# Shaping a minibinder against an McjB C-terminal domain protein

A phenylalanine on a loop of the target offers its aromatic ring to a binder, beside a largely nonpolar surface of strands and helices. The target is a Streptomyces protein containing a microcin J25-processing protein McjB C-terminal domain, and the sequence shown may be just one domain of it.

Target sequence: MTENGRPGPPHRALALLCAVAARPLARAGPYRIRRVLELLRRGARPATAEQVAAARHAVVTASARCAAARSCLPRSLATALLCRARGVWPTWCTGVRTEPFGAHAWVAVDGAPIGEPPHDTGYTPVITVPPLPRGP

Starting minibinder, 87 residues: PPDKTYIFKGEEVLKQIFKENPGGSFNILFDYSQLEDDFSDDFLADLTKLFFKAQFAKLSGGKYVAVISVEKEDDTFIFFTRLEKNN

Modelled complex:
Amino acid sequence: MTENGRPGPPHRALALLCAVAARPLARAGPYRIRRVLELLRRGARPATAEQVAAARHAVVTASARCAAARSCLPRSLATALLCRARGVWPTWCTGVRTEPFGAHAWVAVDGAPIGEPPHDTGYTPVITVPPLPRGP
Amino acid sequence: PPDKTYIFKGEEVLKQIFKENPGGSFNILFDYSQLEDDFSDDFLADLTKLFFKAQFAKLSGGKYVAVISVEKEDDTFIFFTRLEKNN
Repeated sequence: MTENGRPGPPHRALALLCAVAARPLARAGPYRIRRVLELLRRGARPATAEQVAAARHAVVTASARCAAARSCLPRSLATALLCRARGVWPTWCTGVRTEPFGAHAWVAVDGAPIGEPPHDTGYTPVITVPPLPRGP
Repeated sequence: PPDKTYIFKGEEVLKQIFKENPGGSFNILFDYSQLEDDFSDDFLADLTKLFFKAQFAKLSGGKYVAVISVEKEDDTFIFFTRLEKNN
């Protein structure tokens, strides 16, 4: 990160690569996404809220496609991928709300969504891929 | 007689369905025409199926497992559902 909060050139490139990799993954069904993410989280330490927020910010700054409101699935996947590239893992989530019905995908730390609207949007997680417990 | 069909309007419909069909079969119609996000039909169908399974397990205290198959017609998904005892 630069002093003004914008990602520097190597961070922008990595965030963009993660955004590009997230596109084909986002075309998969939720079971395959879960399986891939469960494999990827192996060896990563649990991320802090600050680390996840920084990764999400880098993704949306580097990729206008991931910044779009309707692109929550590739954005959440790119954020998790960037966290993994940085040696950490968030809780990746996808779920539904029922009134009105909607589907959404996001990242969280200790149950708190990161970078989502501050009010309760009513989404219940259906699939989560949390970090594995830290080793000694 | 054919299985009763419910139009999904919110979580209260699930409570009504369980009350009326403990261990029975029923269909849930779901209209996705108003969704704003770009999710594939298959992703939406699978995610919604998992949500229904979780809700019926919760409502039954784990006594029932929902067996669900999904068909799509236009912007409507039909969830053919049967509640089986969890042994």

Nothing here is measured: all structures and effects on binding are computed predictions.

That phenylalanine is target F101. Target residues are always labelled as such, and all others belong to the binder. Each design is made from the running best and compared with it, and its substitutions carry forward only if it scores above it.

## F8V, L44I and F51A

Problem: What happens when loop substitution F8V joins L44I and F51A in helix 2?

Solution: Predicted affinity decreases. F51 lies against target V96, T98 and V126, a patch that alanine hardly reaches, and V8 only grazes target T98. I44 gains contact with target F101, but D38 loses its salt bridge to target R70. Removing the aromatic rings probably leaves nonpolar surface uncovered.

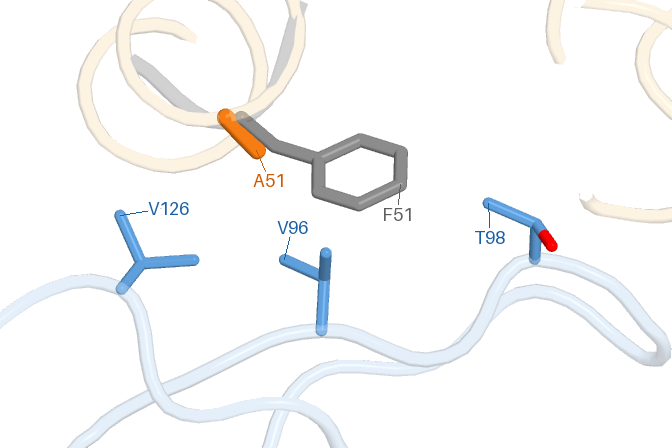
F51A, with the old side chain in gray, the new one in orange and target V96, T98 and V126 in blue. Throughout, dashed lines are the polar contacts of just the one model drawn; the text follows the consensus of the predictions, so the two can differ.

## D37W, F43W and K49Y

Problem: How does the binder fare with D37W in a loop and F43W and K49Y in helix 2?

Solution: It scores below the running best. W43 keeps the phenylalanine's contacts and hydrogen-bonds to the backbone of target A28, W37 meets target A103, and position 49 stays peripheral. These gains may be outweighed by D38 losing its salt bridge and L47 parting from target G95.

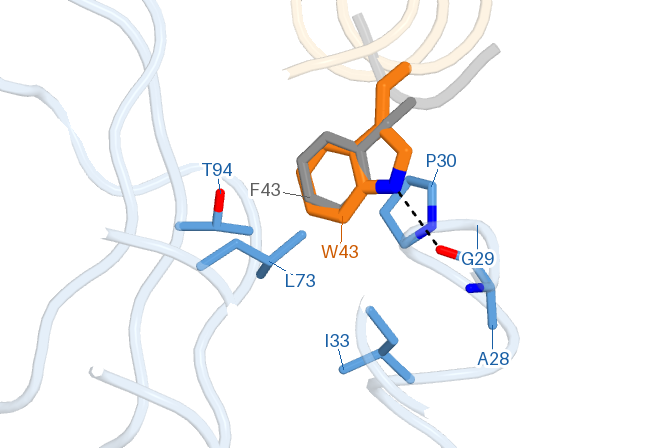
F43W among target A28, G29, P30, I33, L73 and T94.

## F30Y

Problem: What does adding a hydroxyl in strand 2, through F30Y, do?

Solution: Predicted affinity is about unchanged. Either ring rests on target F101, and the hydroxyl finds no bonding partner on the target. L35 slips off target F101 at no evident net cost.

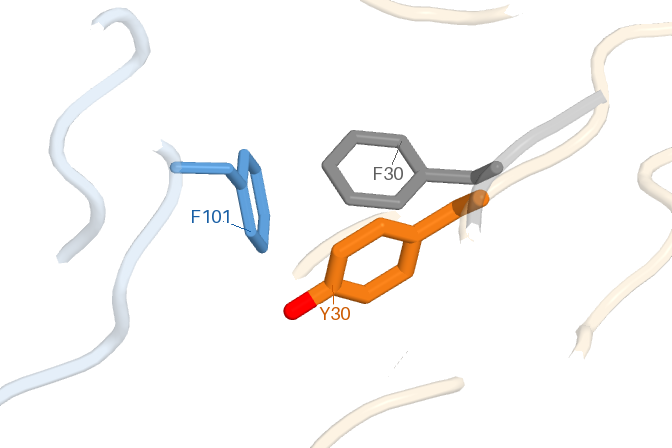
F30Y beside target F101.

## D37F and D38E

Problem: Where do the neighboring loop substitutions D37F and D38E place the design?

Solution: It scores level with the running best. E38 trades the salt bridge to target R70 for hydrogen bonds with that residue's backbone and target S71, possibly an even exchange. F37, like aspartate, only skims the surface.

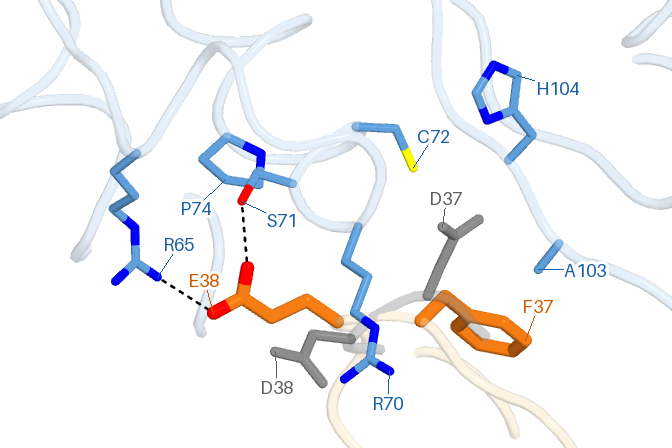
D38E and D37F near target R70, S71, C72 and A103.

## Y32F, D37P and F39Y

Problem: What follows from Y32F, D37P and F39Y, all at loop positions?

Solution: Predicted affinity decreases. F32 gives up the tyrosine's contact with target F101, and P37 remains marginal. Y39 stays against target C72, L73 and A103 and hydrogen-bonds to the backbone of target H104 and A105. Burying a hydroxyl or stiffening the loop with proline may cost more than those bonds return.

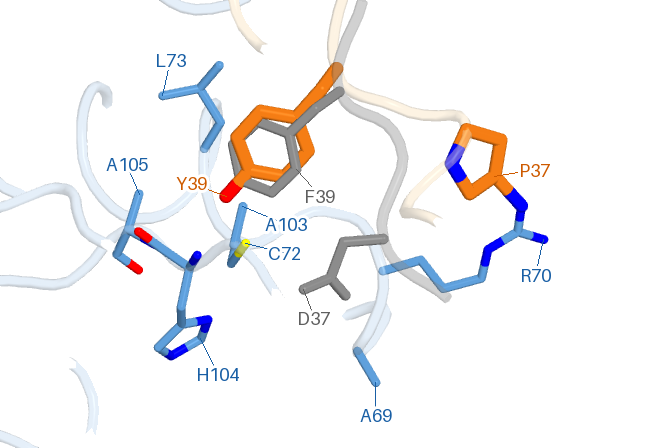
F39Y and D37P with target R70, C72, L73, A103, H104 and A105.

## D37E and L47K

Problem: How does the design respond to loop substitution D37E with L47K in helix 2?

Solution: It scores far below the running best, and no reliable binding arrangement emerges. L47 normally sits against target G95, V96, V126 and I127. Lysine is the likelier culprit, since its charge would have to shed water on a nonpolar surface.

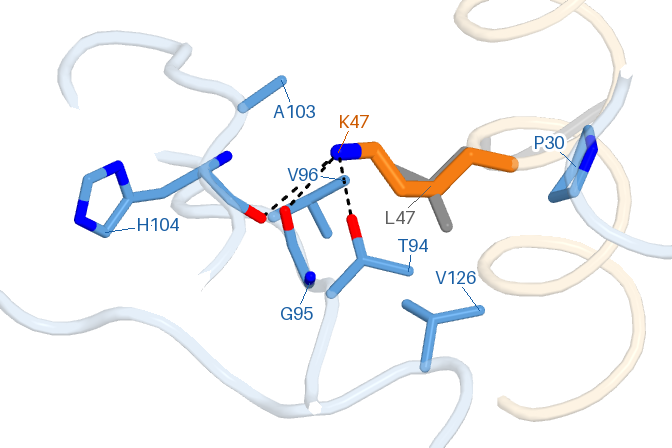
L47K with target T94, G95, V96 and V126.

## Y32L, D37E and A54Q

Problem: What if D37E comes instead with Y32L in the loop and A54Q in helix 2?

Solution: Predicted affinity increases, and all three substitutions enter the running best. Where aspartate only brushes target R70, the longer E37 lies against target R70 and C72 and hydrogen-bonds to the backbone of target S71 and C72. Q54 reaches the backbone of target V126, which alanine cannot, while L32 has no steady contact here.

Elsewhere, L35 gains a backbone hydrogen bond to target R70, and E36 a salt bridge to target R97. The added polar contacts plausibly explain the gain, though no single substitution can claim it.

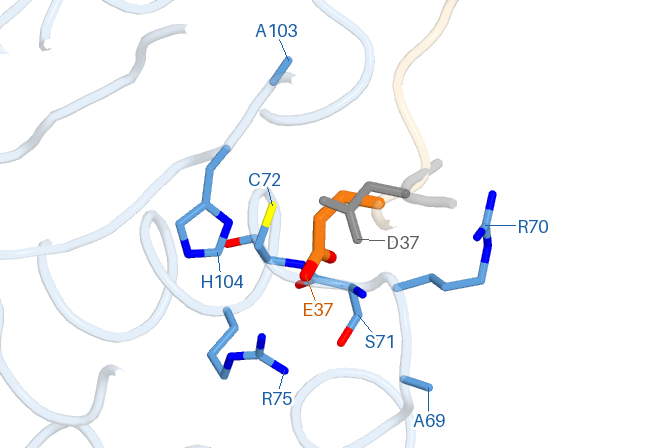
D37E beside target R70, S71, C72 and R75.

## L35E and L47F

Problem: What comes of replacing two leucines, with L35E in the loop and L47F in helix 2?

Solution: The design scores below the running best. E35 bonds to the backbone of target A103 but abandons target R70 and F101. F47 picks up target T94 and A103 and loses target I127, while F43 leaves target T94, which suggests crowding. The D38 salt bridge also disappears.

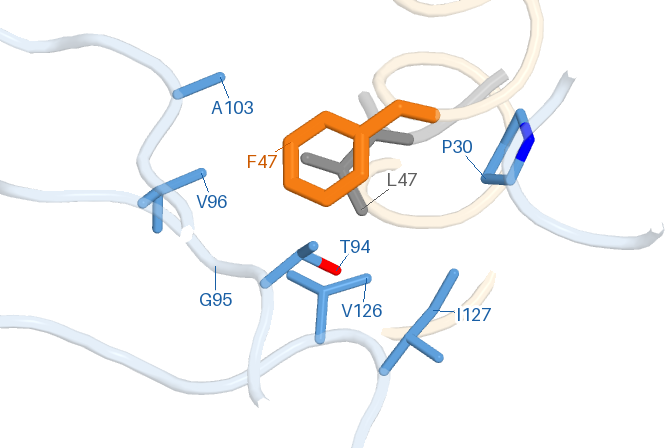
L47F among target T94, G95, V96, A103, V126 and I127.

## L35W, E36D and F39L

Problem: How do the loop substitutions L35W, E36D and F39L compare with the running best?

Solution: They decrease predicted affinity. L39 retains target L73 and A103 but misses target C72 and H104, which the ring covers. W35 spreads over target F101, G102 and A103, yet the hydrogen bonds from positions 35 and 37 vanish, as does the salt bridge to target R97. The whole loop seems less well seated.

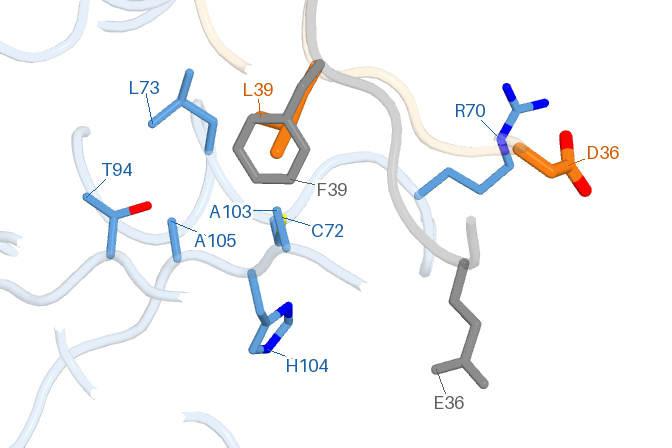
F39L and E36D with target R70, C72, L73, A103 and H104.

## G10N and D46P

Problem: What is the effect of G10N, just before helix 1, with D46P in helix 2?

Solution: Predicted affinity holds roughly steady. N10 settles against target E99, and P46 keeps the aspartate's contacts with target P30 and Y31. Proline may be tolerated because it falls early in the helix. Some contacts lapse, including the L35 backbone bond, without a clear net penalty.

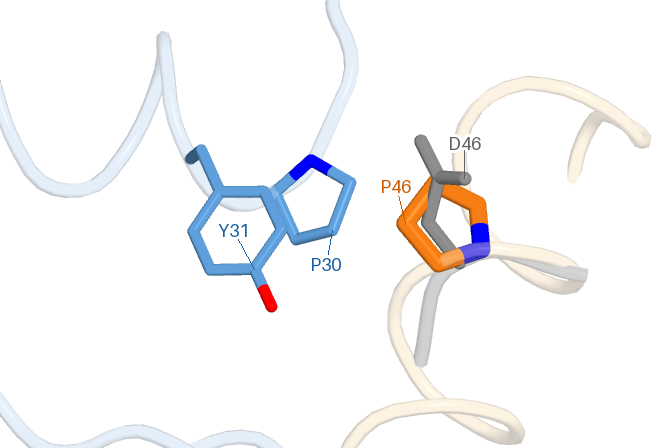
D46P beside target P30 and Y31.

## G10Y, T48L and Q54M

Problem: Where does loop substitution G10Y, with T48L and Q54M in helix 2, leave the design?

Solution: It scores below the running best. M54 touches target V126 but lacks the amide that bonds to its backbone. Y10 hardly engages, and L48 meets target F101 just as threonine does. The extra hydrophobic bulk apparently fails to repay the lost polar contacts, which include those of L35 and E36.

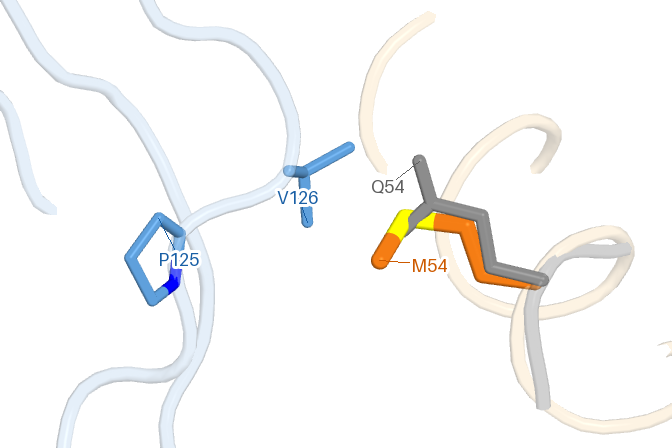
Q54M next to target P125 and V126.

## L35Y, F43L and Q54V

Problem: What results from L35Y in the loop plus F43L and Q54V in helix 2?

Solution: Predicted affinity decreases sharply, and the binder cannot be placed with confidence. In the running best, F43 spans target G29, P30, I33, L73 and T94, a patch leucine may underfill. Valine also cannot make glutamine's side-chain hydrogen bond. Both explanations rest on the old contacts alone.

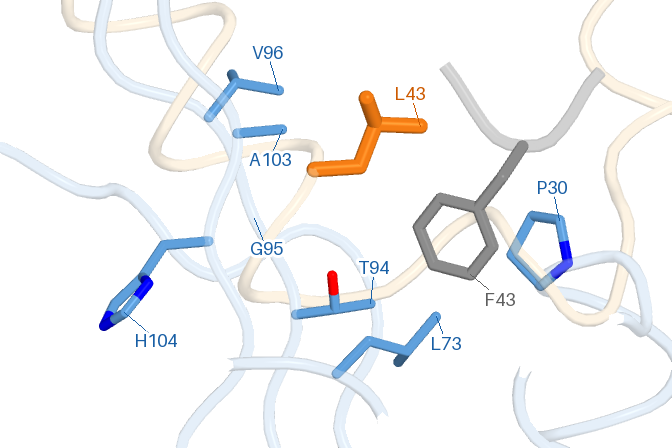
F43L laid onto the earlier design's pose, near target P30, L73 and T94.

## E12R, F39W and L50F

Problem: How does the binder score with E12R in helix 1, F39W in the loop and L50F in helix 2?

Solution: It scores below the running best. R12 removes a like-charge pairing with target E99, and W39 keeps the same partners as phenylalanine. However, F50 loses target V126, and L35, E36 and E37 each give up polar contact. The larger side chains may push the interface out of register.

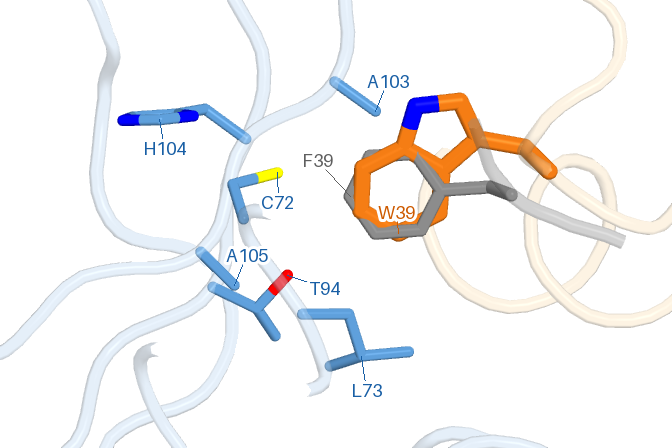
F39W among target C72, L73, A103 and H104.

## F8M and E36T

Problem: What do the loop substitutions F8M and E36T do together?

Solution: The design scores above the running best and replaces it, so both carry forward. M8 rests on target T98 as phenylalanine does. T36 surrenders the salt bridge and only grazes target R70, R97 and Y123. The contacts do not explain the gain, but they suggest that this bridge is dispensable.

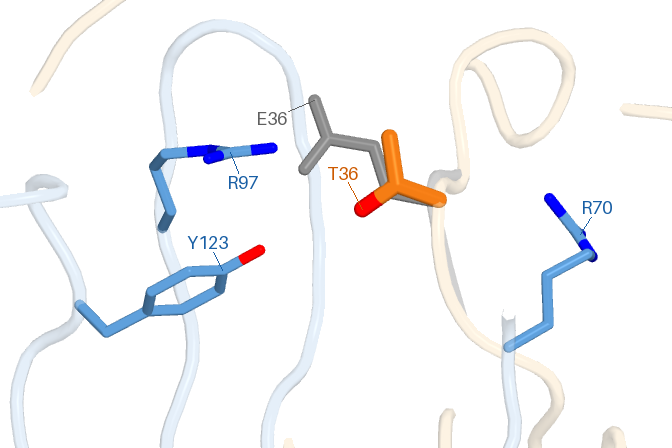
E36T near target R70, R97 and Y123.

## M8Y and L50F

Problem: What happens with aromatic rings from M8Y in a loop and L50F in helix 2?

Solution: A large decrease in predicted affinity follows. Y8 makes only glancing contact with target T98 and F101, and the hydrogen bonds of L35 and E37 are lost. F50 again keeps target Y31 and I127 but misses target V126. Leucine probably fits better, although L50F is never tested alone.

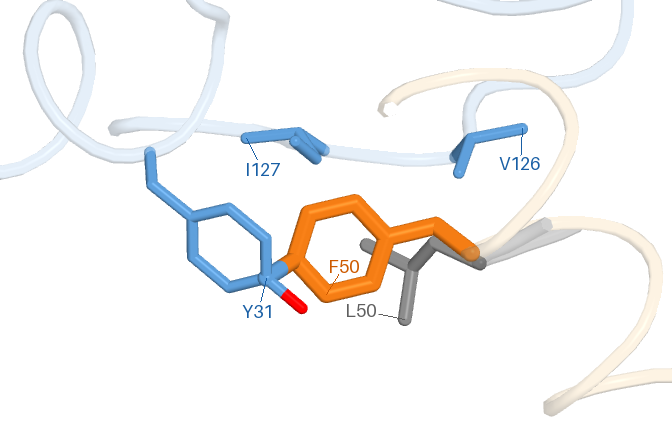
L50F with target Y31, V126 and I127.

## E11Q, L35I and T36D

Problem: How does E11Q in helix 1 fare alongside loop substitutions L35I and T36D?

Solution: The design roughly ties with the running best. Q11 preserves the hydrogen bonds to target T98 and T124, and I35 preserves the contacts with target R70 and F101. D36 forms a salt bridge to target R97, while F43 leaves target T94. Once more, that bridge appears not to be decisive.

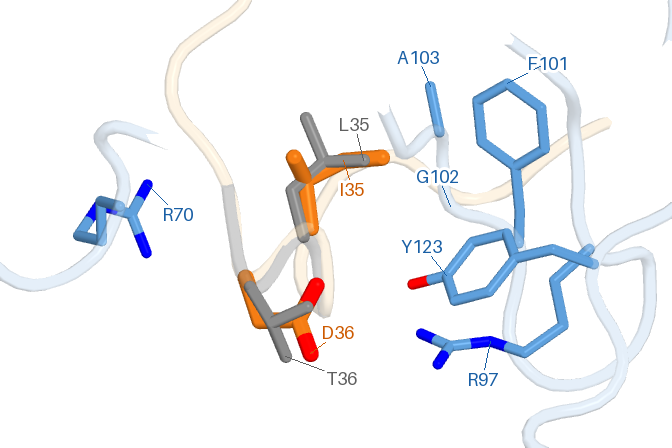
L35I and T36D near target R70, R97, F101 and Y123.

## D46L and F51I

Problem: What is the outcome of D46L and F51I, both in helix 2?

Solution: The design scores far below the running best, with no trustworthy model of the complex. Beforehand, D46 contacts target P30 and Y31, and F51 covers target V96, T98, T124 and V126. Branched isoleucine may be a poor replacement for the flat ring, consistent with the F51A design, but D46L could contribute.

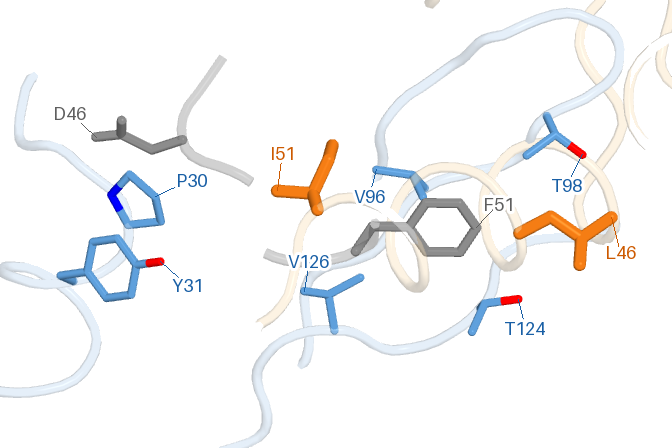
F51I and D46L laid onto the earlier design's pose, with target P30, Y31, V96, T98, T124 and V126.

## E37S and F51R

Problem: What do E37S in the loop and F51R in helix 2 bring about?

Solution: Predicted affinity decreases greatly, and the binder shifts position. Neither new side chain holds a steady contact, and L35 and D38 lose their bonds to target R70. Serine probably lacks glutamate's reach, while arginine brings charge to a mostly nonpolar patch.

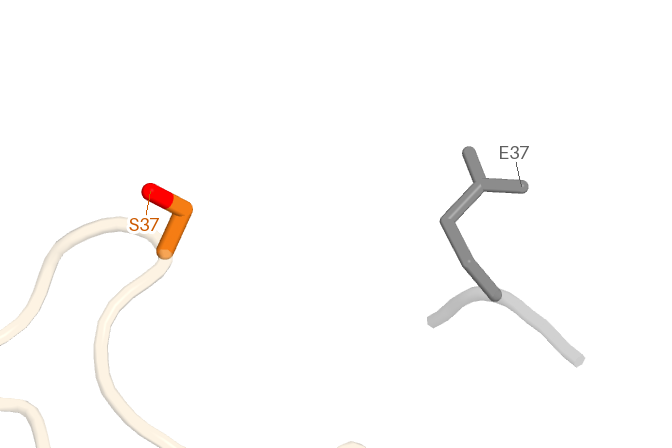
E37S, with the old binder laid onto the new pose and no target residue close enough to draw.

## F30V

Problem: How does F30V, alone in strand 2, affect the design?

Solution: Predicted affinity increases, and F30V joins the running best. Valine touches target F101 just as phenylalanine does, so that contact does not explain the gain. With tyrosine neutral here, valine's smaller size or its preference for strands is a possible reason.

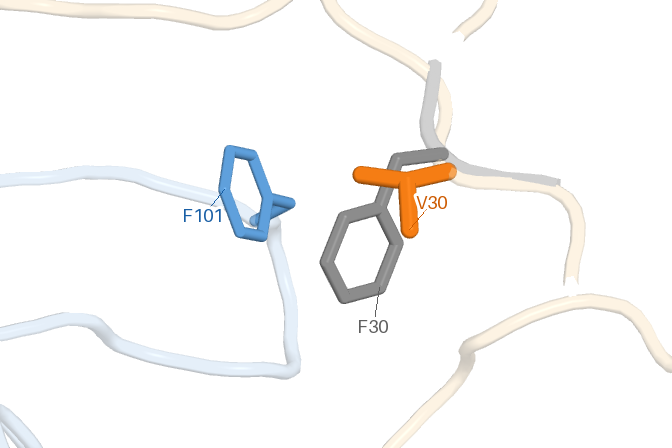
F30V beside target F101.

## The resulting binder and what the target wants

The best design overall carries F8M, F30V, Y32L, E36T, D37E and A54Q. It scores far above the start, and its interface is predicted with confidence.

Final sequence: PPDKTYIMKGEEVLKQIFKENPGGSFNILVDLSQLTEDFSDDFLADLTKLFFKQQFAKLSGGKYVAVISVEKEDDTFIFFTRLEKNN

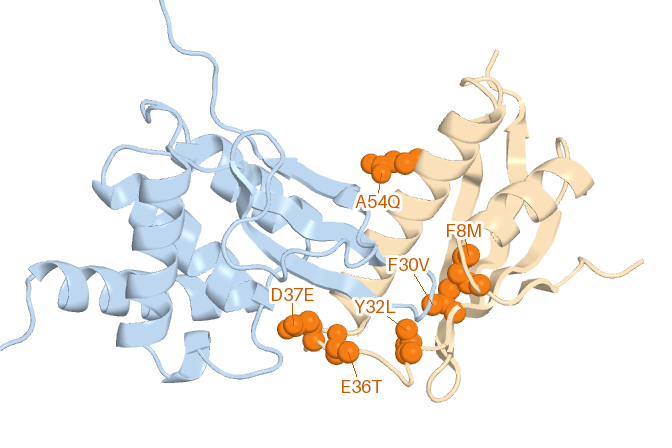
The final complex, with the target in pale blue, the binder in pale orange and side chains that differ from the start as orange spheres.

The predictions favor a closely fitted hydrophobic core. F39 covers target C72, L73, A103 and H104, and F43 covers the patch around target P30 and I33. L47, L50 and F51 lie along the target strands bearing V96, V126 and I127. Around target F101, aliphatic V30, L32 and L35 are favored alongside T48, with isoleucine tolerated at 35.

At the rim, the predictions favor polar side chains long enough to reach target backbone: E37 for target S71 and C72, and Q54 for target V126. D38 pairs with target R70, and M8 and E11 meet target T98. A salt bridge to target R97 appears optional.

The predictions argue against charge at 47 or 51 and against resizing the core side chains. Every design altering 39, 43, 47, 50 or 51 scores below its running best, although each also carries other substitutions.